# Shaping a helical minibinder for D,D-heptose 1,7-bisphosphate phosphatase

A phenylalanine in a surface loop is the most distinctive residue at this site on D,D-heptose 1,7-bisphosphate phosphatase from Bacteroidota. Its ring sits amid a largely polar surface, with acidic side chains on either side, and a 67-residue minibinder lays two helices across that surface. All structures and binding effects below are computed rather than measured, so experiments could disagree.

Target sequence: MTTLPVIDQSWTLYLDRDGVINHEKKEDYIRNSSEFVFYDDSLEALAILAAQFSRIIIVTNQKGIGKGLMTTDDLTDIHTGMTETITASGGRIDRIYYCADLADDSPNRKPQHGMALQAQADYPEIIPAKTIMVGNRLSDMQFGRNAGAFTVYLATTHPETPDPHPLIDARFNNLLDFAKAVTASPAG

Starting binder: LTEDERQTTFDAGIFAAAGARVAEVFARRRRGDGSDEENRAELRRLSALLRKLVRERRAREERRAAQ

On binder helix 1, F15, V22 and F26 rest against a surface formed by target L43, E44, E84, A88 and S89, while R29 pairs with target E44. Helix 2 runs from target D40 and D41, past the loop phenylalanines F36 and F38, to the target helix carrying D77 and E84.

Each design is built on and compared with the template, meaning the best design so far. Substitutions always refer to the binder.

## The acidic flanks

R40F+R44L is predicted to impair binding. In the template, these helix 2 arginines form salt bridges, R40 with target D41 and R44 with target D40. Phenylalanine and leucine offer no charge to those carboxylates, which may be why the variant cannot be placed reliably on the target. The starting binder remains the template.

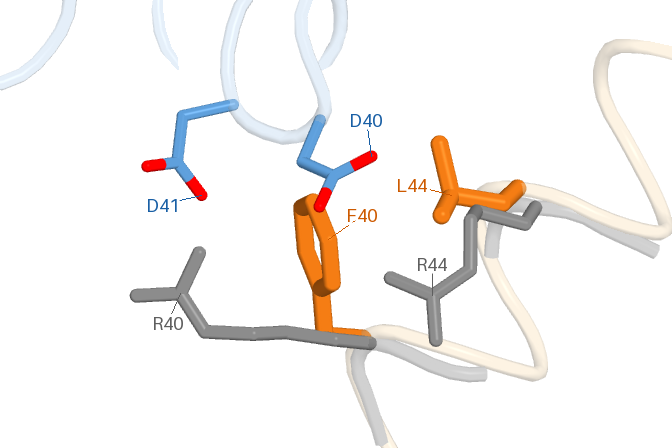
R40F+R44L overlaid on the template's pose near target D40 and D41, with old side chains in gray, new ones in orange and target residues in blue. These views use one predicted model apiece and draw its polar contacts as dashes; the discussion ignores those that don't recur across predictions.

Changing both helices with F26Y+R57V is also predicted to impair binding. Binder F26 normally lies against target L43, E44 and S89, and binder R57 pairs with target E84. The design adds a hydroxyl to the ring and removes the arginine's charge. Its position on the target is too uncertain to show new contacts, and either substitution could be responsible.

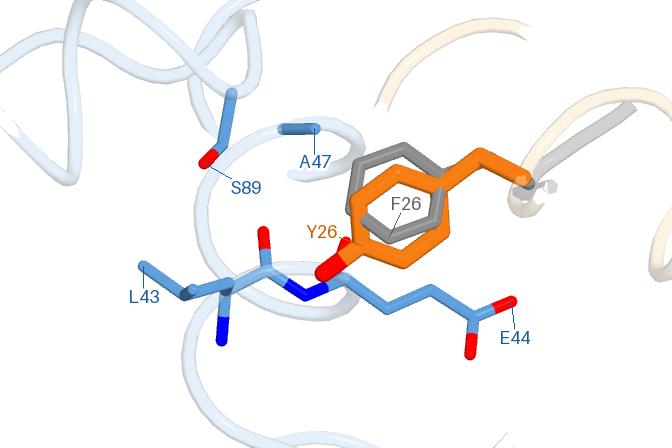
F26Y overlaid on the template's pose, with target L43, E44, A47 and S89.

F10I+E62R is predicted to improve binding greatly. Position 10 on helix 1 has no consistent target contact as either residue. Near the end of helix 2, however, E62 has no steady partner, whereas R62 forms a salt bridge with target D77. Binder R40 also gains one with target D40. Replacing a negative charge with a positive one near an aspartate is the likelier explanation, although neither substitution is tested alone. Both pass into the new template.

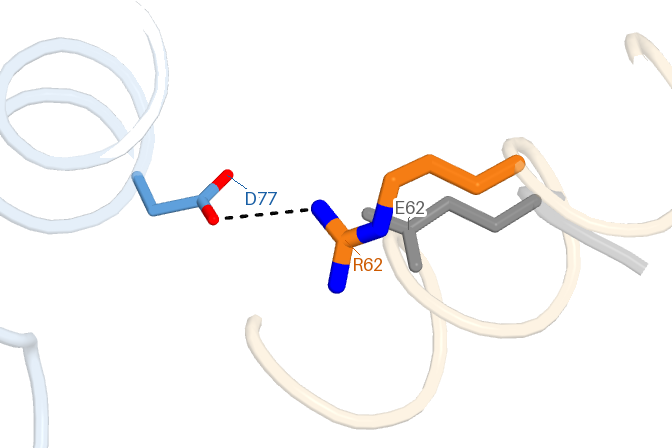
E62R beside target D77.

## The target helix from D77 to E84

With V22I+V54H, the prediction is that binding is severely impaired. Binder I22 keeps the valine's contact with target S89. On helix 2, V54 fits against target T80, G81 and E84, while H54 keeps T80 and G81, leaves E84, and hydrogen-bonds to the side chain and backbone of target D77. Elsewhere, binder R29 loses its salt bridge to target D41 and leans on target E44, and binder R40 and L50 stop packing against target D40 and A88, respectively. A ring may be too bulky for the close approach over a glycine, but I22 could contribute too.

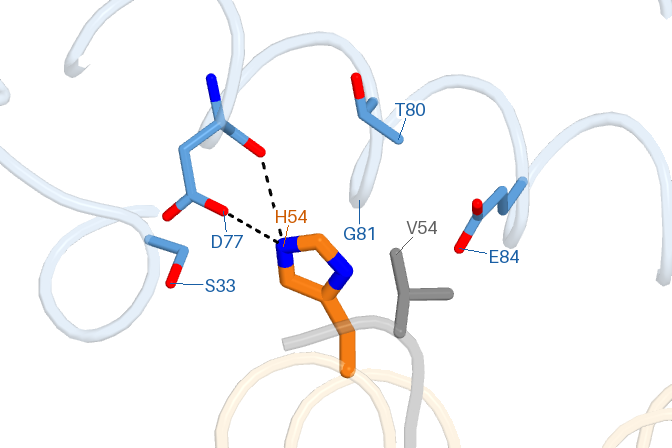
V54H among target S33, D77, T80, G81 and E84.

On its own, R57V is predicted to impair binding sharply. The template's R57 makes a salt bridge to target E84, and with valine there the binder has no dependable modelled position. This single substitution shows that the arginine matters, probably because a short, branched side chain supplies neither its reach nor its charge. Valine is also less favorable in a helix.

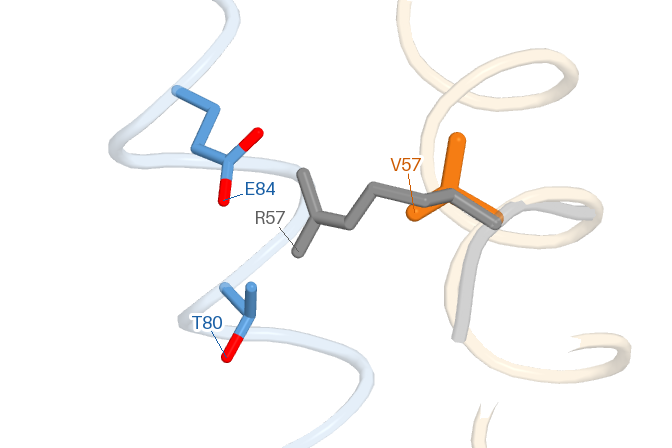
R57V overlaid on the template's pose, next to target T80 and E84.

## Helix 1 and the surface around target E44

R30Y is predicted to leave binding essentially unchanged. Binder R30 only grazes target E44, and tyrosine finds no lasting contact. This end of helix 1 appears to lie at the margin of the interface, where there is little to lose. The template keeps R30.

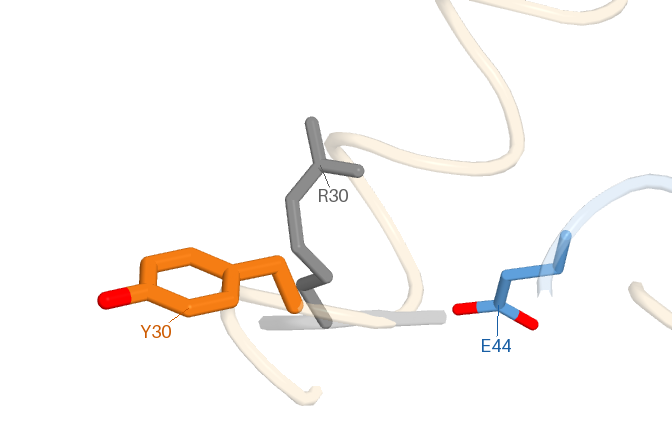
R30Y near target E44.

The pair F15I+F26K is predicted to impair binding substantially. In the template, F15 covers target E84 and A88, and F26 lies against target L43, E44, A47 and S89. Neither replacement holds a steady contact, and the binder adopts a different pose. The broad rings plausibly help seat helix 1 on small residues and the carbon portions of glutamates, though their separate roles are unresolved.

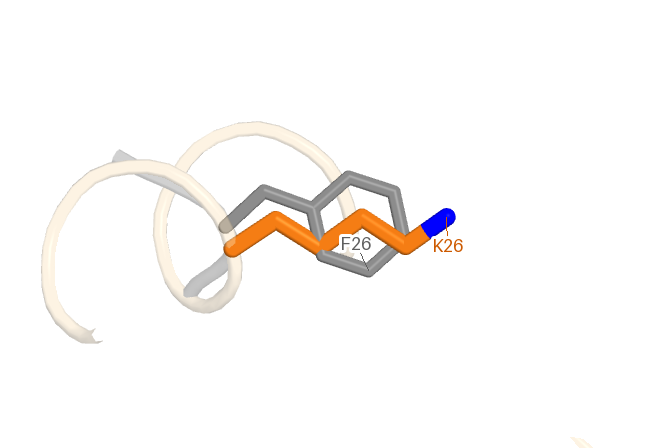
F26K with the template binder overlaid on the new pose, where no target residue is near enough to draw.

## The aromatic loop and its neighboring helix

A single substitution in helix 2, R51M, is predicted to improve binding. R51 hydrogen-bonds to the backbone of target F36 and contacts target F36, F38 and T85. Methionine gives up the hydrogen bond, stays against both rings, and touches target G81 in place of T85. Binder L50 also loses contact with target A88. A reasonable inference is that a flexible, neutral side chain suits this aromatic patch because it avoids the cost of partly burying a charge. M51 joins I10 and R62 in the template.

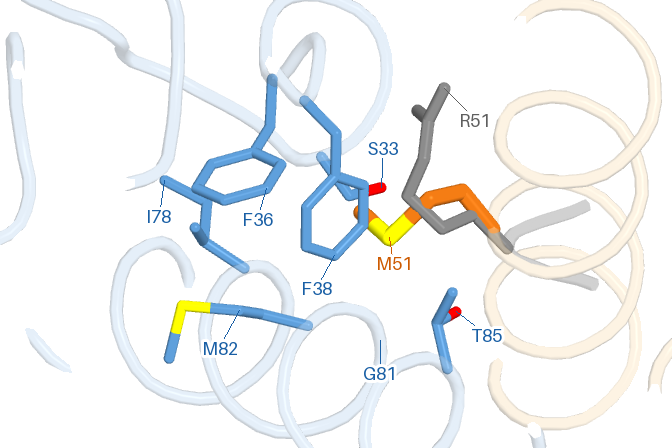
R51M with target F36, F38, G81, T85 and their neighbors.

F26L+V54H is predicted to impair binding. The smaller L26 retains target E44 but no longer reaches target L43 or S89. H54 again trades contact with target E84 for hydrogen bonds to target D77, and binder R58 stops packing against target D77 and T80. Binder R29 also loses its salt bridge to target D41 and comes near the like charge of target K180. With both helices disturbed, the cost cannot be assigned to one substitution.

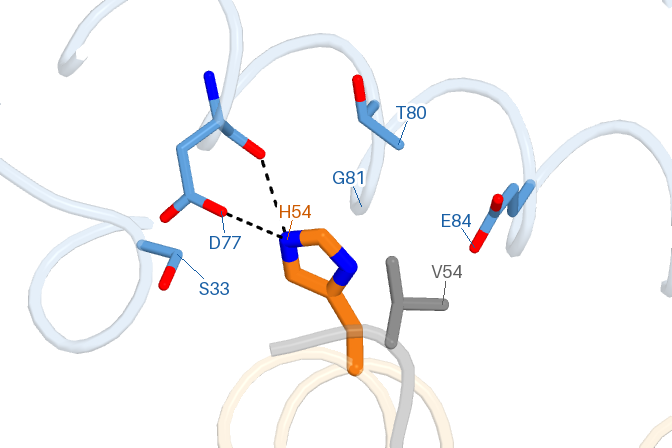
V54H from the F26L+V54H design, with target S33, D77, T80, G81 and E84.

Impaired binding is likewise predicted for L50N+V54H. Asparagine keeps the leucine's contact with target T85, and H54 bonds to target D77 as before. Binder M51 gains a contact with target S33, but binder R62 loses its salt bridge to target D77, R58 leaves target T80, and F26 leaves target S89. V54H is never isolated, yet it fares poorly with three different partners. Its hydrogen bonds seem not to repay the disruption around it.

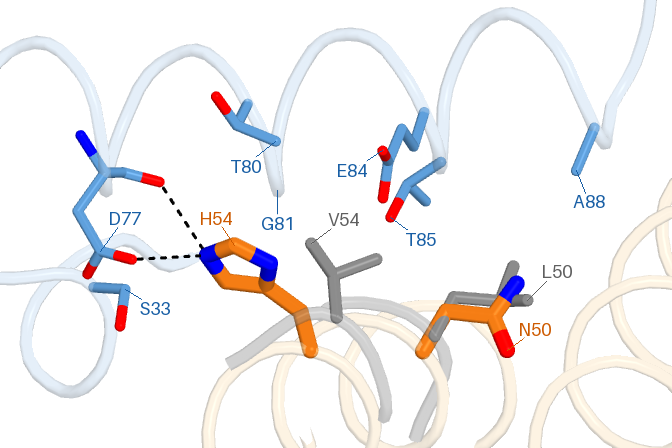
L50N+V54H along target D77, T80, G81, E84, T85 and A88.

## The loop from target F38 to D40

R44I+S47L is predicted to impair binding heavily. The template's R44 pairs with target D40, and its small S47 sits against target F38. No reliable arrangement emerges for the variant. Loss of the salt bridge would fit the earlier design containing R44L, while leucine at position 47 might also crowd the target's ring.

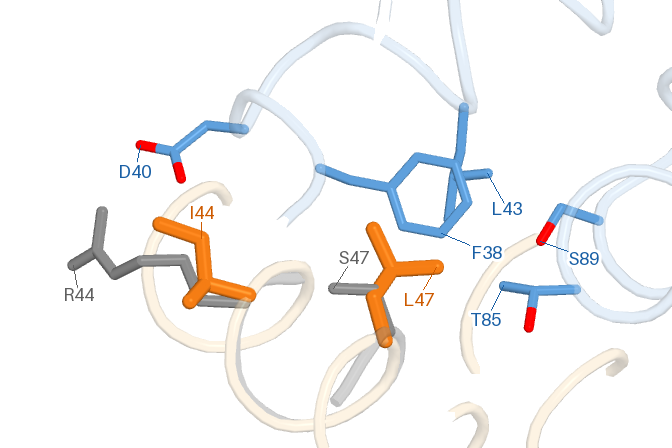
R44I+S47L overlaid on the template's pose, with target F38, D40, L43, T85 and S89.

Combining F15I+L43F is predicted to impair binding by a wide margin. Binder L43 only brushes target D40, whereas F43 spreads across target F38, Y39, D40 and L43. Binder M51 and R55 also gain contacts with target S33. Against that, I15 scarcely reaches target E84 and A88, where F15 sits, and binder R40 loses its salt bridge to target D41. Both designs containing F15I fare much worse, which suggests that the ring at position 15 is valuable, although F43 may carry its own cost.

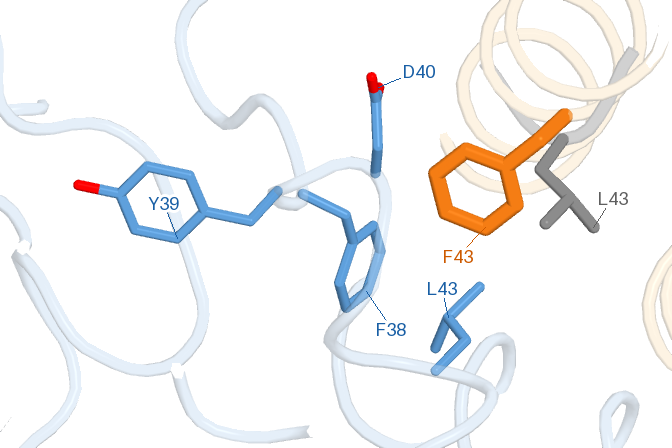
Binder L43F beside target F38, Y39, D40 and L43.

For M51Q, predicted binding stays about level. Methionine contacts target F36, F38 and G81, while glutamine contacts target F38 and T85, and binder L50 regains target A88. Since a polar amide does about as well as methionine, hydrophobicity alone is unlikely to explain methionine's advantage over arginine. Moderate length and lack of charge fit all three residues better. M51 stays in the template.

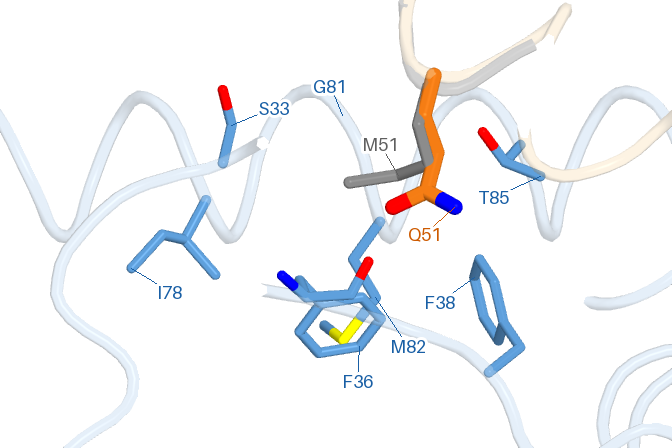
M51Q with target F36, F38, G81, T85 and nearby residues.

## Around target A88 and S89

A23R+F26I makes no appreciable difference to predicted binding. I26 keeps target E44 but loses the ring's contacts with target L43 and S89. Meanwhile, R23 reaches a surface that alanine does not, hydrogen-bonding to the backbone of target A88 and resting on target S89. The gain may offset the loss, or position 26 may simply tolerate isoleucine. Neither substitution is carried forward.

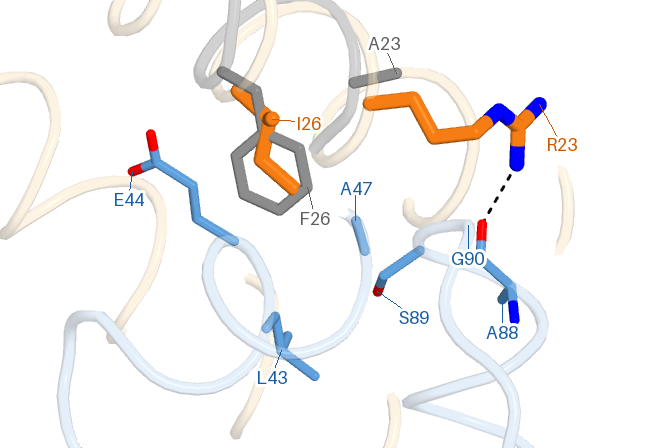
A23R+F26I with target L43, E44, A47, A88, S89 and G90.

V22H+R62D is predicted to impair binding strongly. H22 contacts target L43 instead of the valine's partner, target S89, and D62 loses the salt bridge to target D77. Binder R30 gains a salt bridge to target E44, while binder R40 loses one to target D41. Putting an acid back near target D77 plausibly hurts, in keeping with the F10I+E62R result, but the bulkier histidine may share the blame.

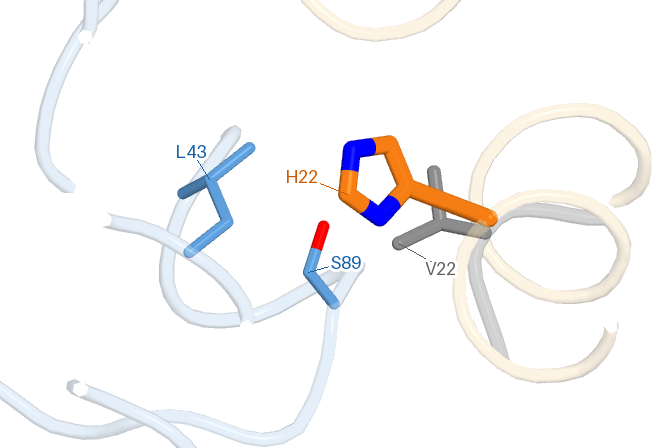
V22H near target L43 and S89.

Predicted binding holds steady with L50M. Both side chains lie against target T85, so methionine appears to do the same nonpolar job as leucine. The template retains L50.

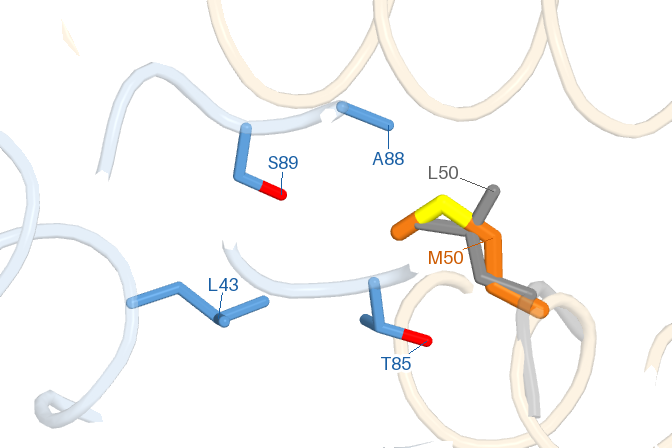
L50M with target L43, T85, A88 and S89.

## The aspartates at either edge

R40Y+R58V is predicted to have little effect on binding. Y40 still rests on target D40 but lacks the arginine's salt bridges to target D40 and D41. V58 hardly reaches target D77 and T80, whereas R58 packs against both and pairs with D77. Binder R29 also gives up its salt bridge to target D41, settling against target E44 and near target K180. The contacts do not explain why these losses cost so little, though binder R44 and R62 may supply enough charge at the two edges. The template is unchanged.

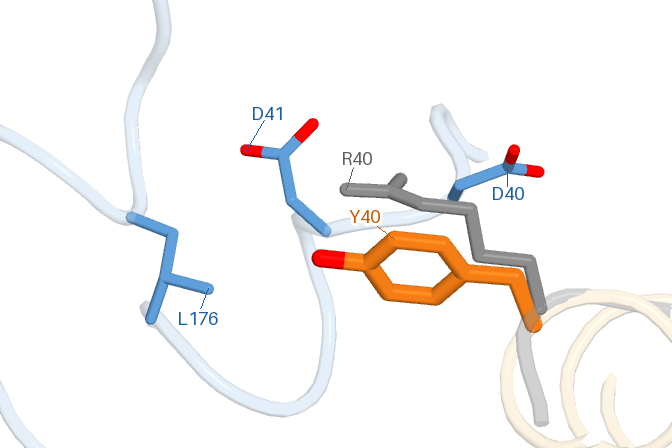
R40Y beside target D40, D41 and L176.

## The interface as a whole

The best design in the series is F10I+R51M+E62R, a combination predicted to improve binding greatly over the starting binder. Its interface is modelled with confidence.

Final binder: LTEDERQTTIDAGIFAAAGARVAEVFARRRRGDGSDEENRAELRRLSALLMKLVRERRARERRRAAQ

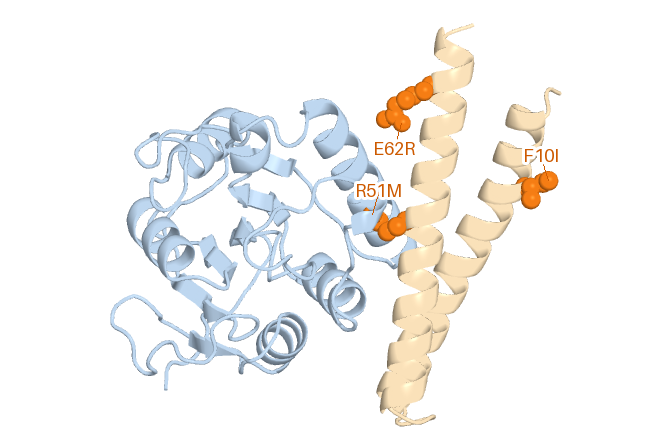
The final complex, with the target in pale blue, the binder in pale orange, and the side chains changed by F10I+R51M+E62R as orange spheres.

The predictions favor a binder with long, positive side chains at particular acidic sites. The clearest case is binder R57 against target E84. Paired substitutions also support R62 against target D77 and R44 against target D40. Salt bridges are not all equally valuable, since binder R40 and R58 can be replaced together with little predicted change.

Between those charges, the predictions favor a neutral, flexible residue at binder position 51, either methionine or glutamine, against target F38. Leucine and methionine both serve at position 50. Less directly, they favor compact residues at binder positions 22, 47 and 54, and phenylalanine at position 15 over target E84 and A88. Binder F26 makes broad contacts, although isoleucine is tolerated there alongside R23.

The choices to avoid, on these predictions, are valine at binder position 57 and arginine at 51. With the caution due to paired substitutions, they also include an acid at 62, an aliphatic residue at 44, histidine at 54 and isoleucine at 15.